Designing a nanobody against a Flavobacteriaceae acyl carrier protein

A leucine on a helix of this Flavobacteriaceae acyl carrier protein sits where the CDR1 and CDR2 loops of the starting nanobody converge, in a site rich in methionine. All structures and binding outcomes here come from computation rather than measurement.

Target sequence: MPEKNIQEIIQASFTKILGHDDFELKNETTAKDIDGWDSITHMMIINDIEEKLGIKFKLMDLMGLKNIEDLNHIISSKLG

Starting nanobody: EVQLVESGGGLVQAGGSLRLSCVASGIDIEDDMLAWYRQPPGNERDWVATIDEEGTAYADSVKGRFTVSRDNAKNTLYLQMNSLEPEDTATYYCWDMQNNIWGQGTLVTVSS

Numbering runs sequentially along each chain, not by an antibody scheme. The leucine is target Leu59, contacted by binder Met33, Thr50, Asp52 and Ala57. The binder's CDR3 and framework lie along another helix, which bears target Ile40, Met43, Met44 and Asn47. Each variant makes substitutions in the parent sequence, meaning the best binder so far.

Q: Is the T50M+D52Y variant expected to keep, gain or lose binding to the target?

A: It is likely to lose a great deal. In the parent sequence, binder Thr50 and Asp52 rest against target Leu59, and Asp52 hydrogen bonds to its backbone. The variant cannot be placed reliably, so crowding by the larger side chains is only a guess.

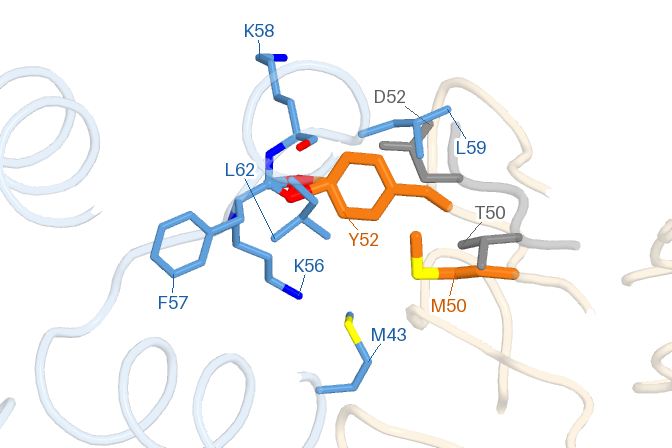
T50M+D52Y near target Lys58, Leu59 and Leu62, with old side chains gray, new ones orange and target residues blue. Only one of the repeated predictions is pictured each time, with dashes for its possible hydrogen bonds; the text goes by what most predictions agree on, which may be fewer bonds.

Q: Does the M33I+M97L variant lose predicted affinity for the target?

A: No, predicted affinity is roughly preserved, and the parent sequence stays. Binder Ile33 keeps target Lys58 but gives up Leu59 and Leu62. Binder Leu97 keeps target Met43 and adds Ile46 and Asn47, so a gain in one loop may offset a loss in the other.

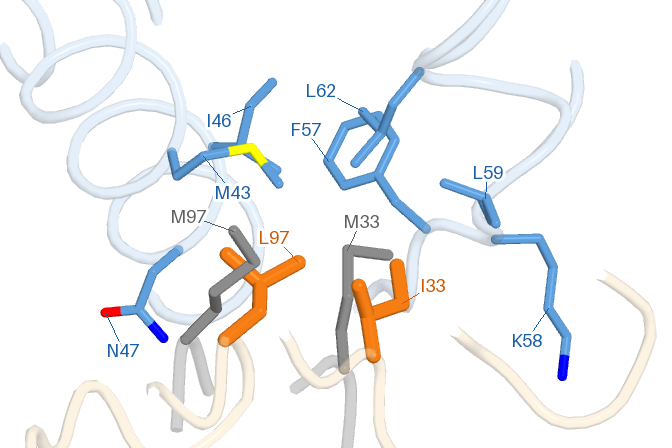
M33I+M97L with target Met43, Ile46, Asn47, Lys58 and Leu59.

Q: Does M33D strengthen how the binder holds onto the target?

A: No, modelled binding gets far weaker, and no trustworthy pose emerges. Binder Met33 lies against target Lys58, Leu59 and Leu62. A short, charged aspartate probably suits this largely greasy patch poorly, despite the nearby lysine.

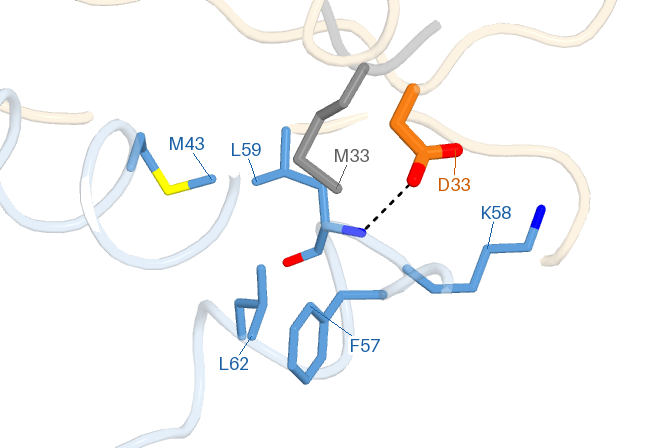
M33D beside target Lys58, Leu59 and Leu62.

Q: Is G55A+Q98R bad news for binding?

A: No, the prediction is good news, and both substitutions are carried forward. Binder Ala55 settles against target Leu59 and Met60, where glycine only grazed Leu59. Binder Arg98 keeps the backbone hydrogen bond to target Asn47, adds a salt bridge with Glu50 and bonds to the Phe57 backbone. It also lies along target Lys56, despite their like charges. Either substitution could supply the gain.

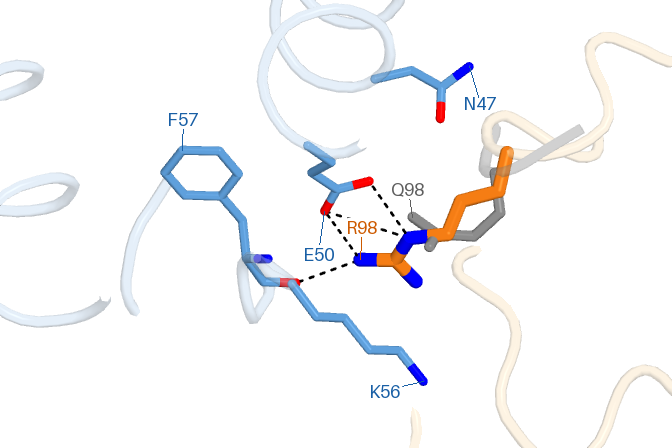
Q98R among target Asn47, Glu50, Lys56 and Phe57.

Q: Does M33I+E54D weaken the interaction between binder and target?

A: Yes, it weakens the computed interaction. Binder Asp54 forms a salt bridge with target Lys58, but binder Ile33 only skims the Leu59 and Leu62 patch that methionine covers. The lost packing plausibly outweighs the charge pair.

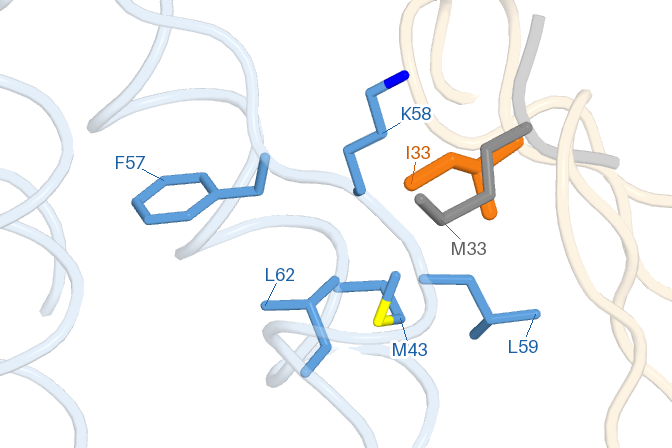
M33I near target Phe57, Lys58, Leu59 and Leu62.

Q: Could N100Y give the binder a tighter hold on the target?

A: No, a looser hold is predicted. Binder Asn100 hardly reaches target Met44, whereas tyrosine bonds to its backbone and leans on Met44 and Asn47. However, binder Trp95 loses target Met44, and binder Tyr37 loses a hydrogen bond to target Ser39. The ring may gain its contacts at their expense.

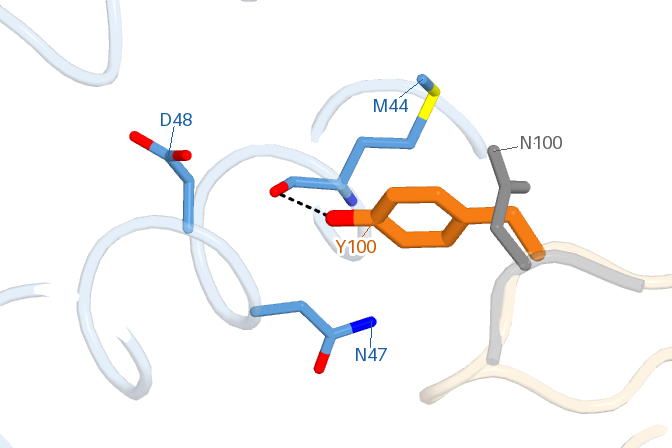
N100Y beside target Met44, Asn47 and Asp48.

Q: Should the M97I+N100Y variant be expected to keep, gain or lose binding?

A: It is likely to gain greatly, and it becomes the parent sequence. Binder Ile97 retains methionine's contact with target Met43 and makes a backbone hydrogen bond to Asn47, while binder Arg98 loses its own. Binder Tyr100 rests on target Asn47. Since N100Y alone is unfavorable, M97I makes the difference here, perhaps by seating the loop differently, though its effect without the tyrosine is unknown.

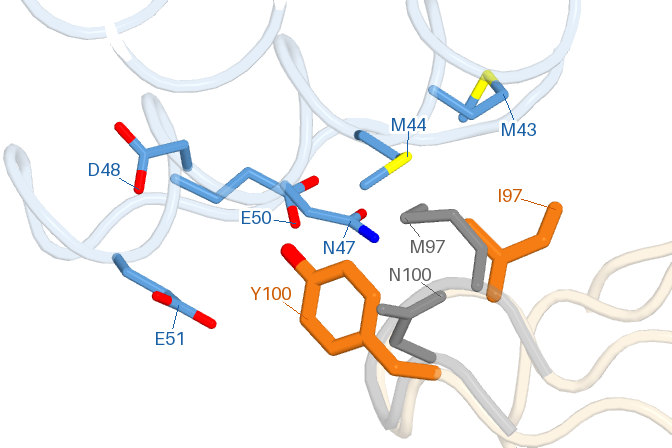
M97I+N100Y with target Met43, Met44 and Asn47.

Q: Does the D52I variant lose affinity for the target?

A: Yes, much of the predicted affinity is lost. Binder Ile52 still touches target Leu59, but its side chain cannot make aspartate's hydrogen bond to the backbone. Binder Met33 also slips off target Leu59 and Leu62, suggesting that this polar anchor positions the surrounding hydrophobic contacts.

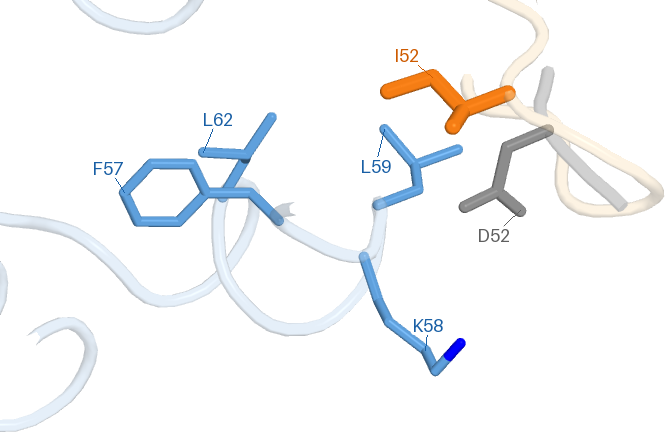
D52I next to target Lys58, Leu59 and Leu62.

Q: Does D52N+Y100I strengthen the binder's grip on the target?

A: No, computed binding gets much weaker, with no dependable pose. The substitutions alter binder Asp52, which bonds to target Leu59, and binder Tyr100, which covers target Asn47. Even a similarly shaped amide may be a poor replacement for aspartate, but the two effects cannot be separated.

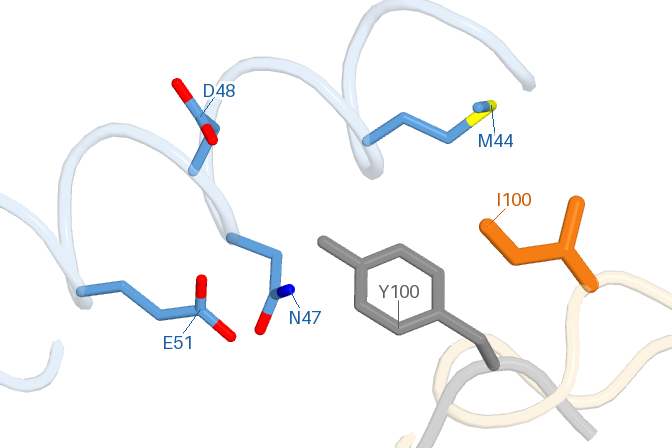
Y100I near target Met44, Asn47, Asp48 and Glu51.

Q: Is M33I on its own bad news for binding?

A: Yes, it is predicted to be very bad news. Binder Ile33 merely brushes target Phe57, Leu59 and Leu62, losing methionine's close fit. A long, flexible chain seems to reach this patch better. The earlier neutral result with M33I may reflect compensation by M97L or the different parent sequence.

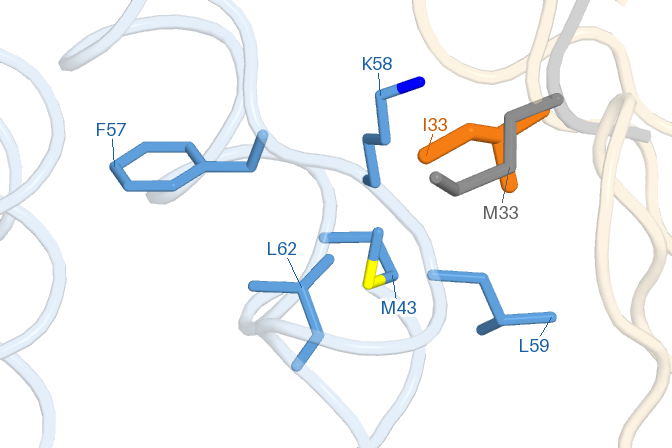
M33I with target Phe57, Lys58, Leu59 and Leu62.

Q: Does T56F+R98Y weaken the interaction with the target?

A: Yes, the modelled interaction weakens sharply. Binder Phe56, like threonine, stays at the fringe of target Leu59 and Met63. Binder Tyr98 still meets target Lys56 but lacks the Glu50 salt bridge and the Phe57 backbone bond. Those losses are the likelier cause, although neither substitution is tested alone.

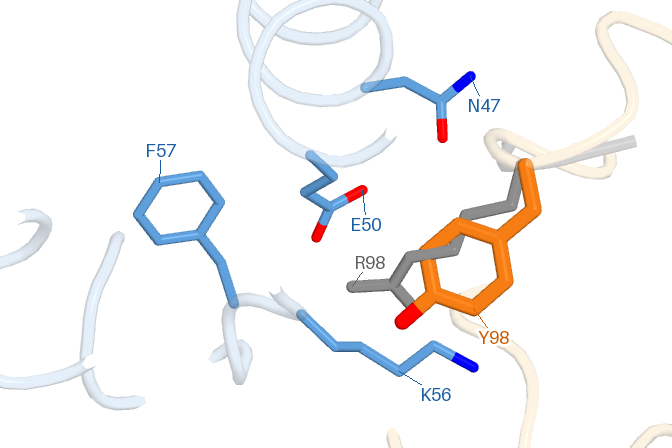
R98Y among target Asn47, Glu50, Lys56 and Phe57.

Q: Could I51L+R98I give the binder a tighter hold?

A: No, a far looser hold is expected. Binder Ile51 has only a glancing contact with target Leu59, while an isoleucine at binder position 98 cannot reproduce arginine's polar bonds to target Glu50 and Phe57. This reasoning rests on chemistry, because the variant's placement is uncertain.

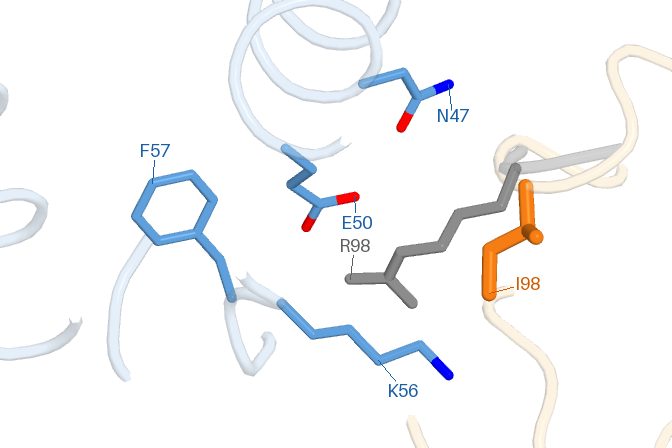
R98I laid onto the parent sequence's pose, with target Glu50, Lys56 and Phe57.

Q: Is the R98H variant expected to keep, gain or lose binding?

A: It is likely to lose binding. Binder His98 hydrogen bonds to target Glu50, but the salt bridge and the contacts with Lys56 and Phe57 disappear. Histidine is shorter and mostly uncharged, so this single substitution suggests that arginine's reach and charged tip matter.

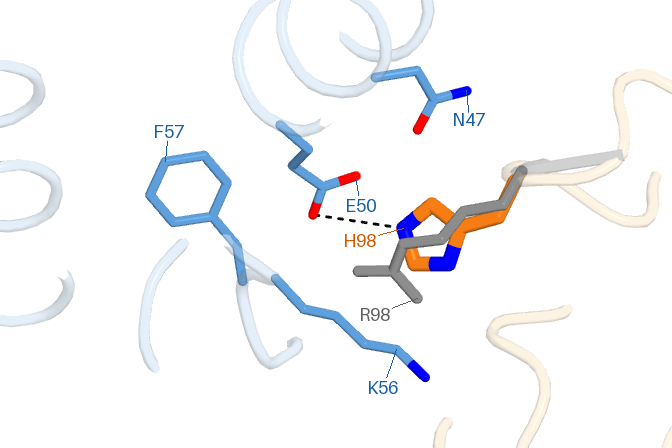
R98H beside target Glu50, Lys56 and Phe57.

Q: Does the M33V+T50V variant lose affinity for the target?

A: Yes, computed affinity falls steeply. Binder Val50 touches target Leu59 as threonine does, but binder Val33 makes no lasting contact, abandoning target Lys58, Leu59 and Leu62. Shortening position 33 is the probable cause, though T50V may contribute.

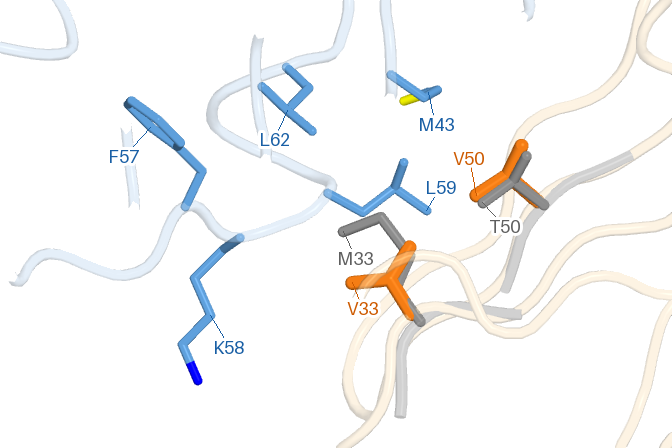
M33V+T50V near target Lys58, Leu59 and Leu62.

Q: Does I51V+I97K strengthen how the binder holds onto the target?

A: No, predicted binding gets far weaker. Binder position 51 remains marginal to the interface. Binder Lys97 keeps target Met43 and adds a hydrogen bond to Asn47 and a salt bridge with Glu50. Yet binder Trp95 loses target Ile40 and Met44, and binder Tyr37 loses the target Ser39 backbone. The new polar contacts apparently do not repay that disruption.

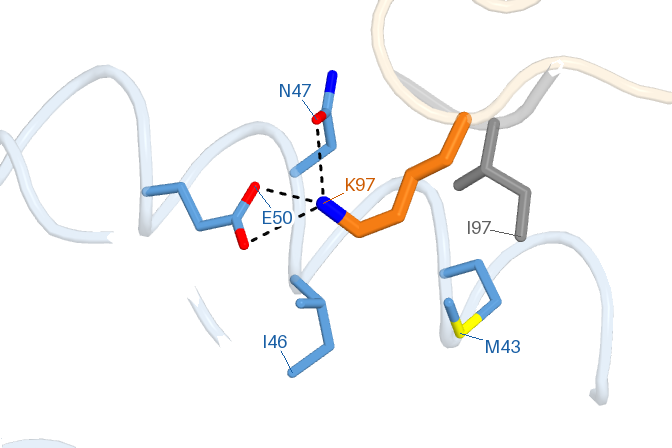
I97K with target Met43, Ile46, Asn47 and Glu50.

Q: Would N99R be bad news for binding?

A: No, it is computed to be good news, and Arg99 joins the parent sequence. Neither asparagine nor arginine at this binder position touches the target consistently, so the contacts do not explain the gain.

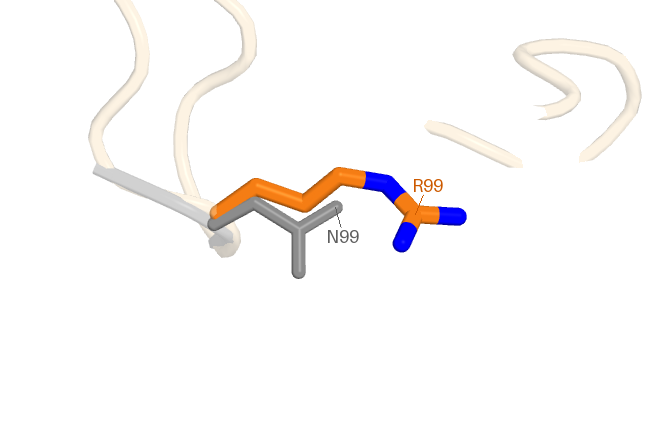
N99R on the binder, with no target residue close enough to be drawn.

Q: Does T56S+I97Y weaken the interaction between binder and target?

A: Yes, the predicted interaction weakens greatly. Binder Ser56 remains peripheral, as threonine is. Binder Tyr97 keeps target Met43 and hydrogen bonds to Glu50 and the Asn47 backbone, but binder Trp95 comes away from target Ile40. As with lysine, a long side chain with a polar tip may unsettle nearby packing.

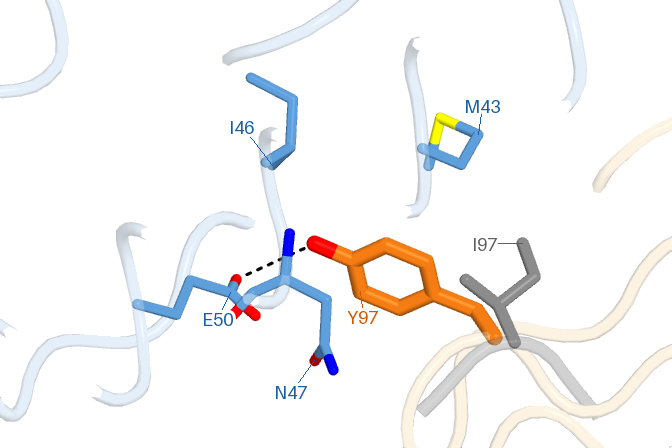
I97Y beside target Met43, Ile46, Asn47 and Glu50.

Q: Could R98K+Y100V tighten the binder's hold on the target?

A: No, the modelled hold is much looser. Binder Lys98 keeps the positive charge yet makes only a backbone hydrogen bond to target Asn47, losing Glu50, Lys56 and Phe57. Binder Val100 scarcely reaches target Met44 and Asn47, both of which tyrosine covers in the parent sequence. Either loss could be responsible.

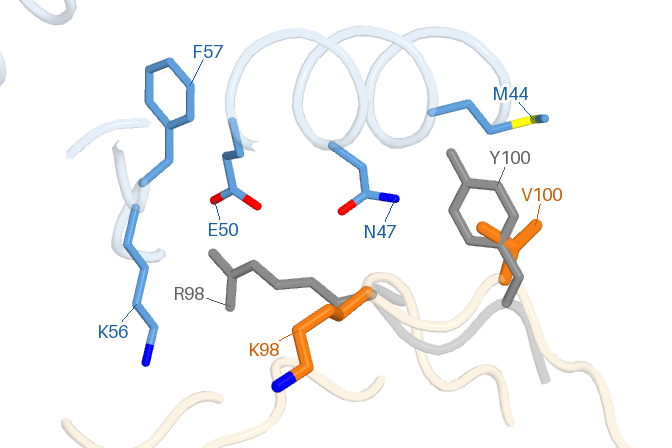
R98K+Y100V with target Met44, Asn47, Glu50, Lys56 and Phe57.

The best design carries G55A+M97I+Q98R+N99R+N100Y. Its interface is modelled with confidence, and it is predicted to bind far better than the starting nanobody.

Final sequence: EVQLVESGGGLVQAGGSLRLSCVASGIDIEDDMLAWYRQPPGNERDWVATIDEEATAYADSVKGRFTVSRDNAKNTLYLQMNSLEPEDTATYYCWDIRRYIWGQGTLVTVSS

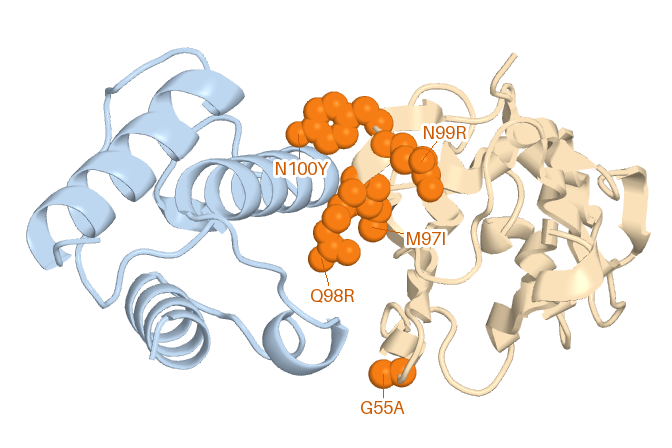
The whole final complex, with the target pale blue, the binder pale orange and side chains that differ from the start as orange spheres.

Around target Leu59 and Leu62, the predictions favor hydrophobic packing with a polar anchor: a long, flexible methionine at binder position 33 and an aspartate at 52 to bond with the target backbone. Small binder residues Thr50, Ala55 and Ala57 complete this side. On the other side, binder Tyr37, Arg45, Trp95 and Trp102 surround target Ile40, although none is tested by substitution.

In CDR3, the predictions favor a compact, hydrophobic isoleucine at binder position 97 against target Met43, paired with binder Tyr100 over target Met44 and Asn47. Arginine is preferred at binder position 98, where it spans target Glu50, Lys56 and Phe57, and also at 99, for reasons that remain unclear. The predictions argue against shortening binder Met33, replacing binder Asp52 or Arg98, and adding contacts in CDR3 at the cost of binder Trp95's fit against the target helix.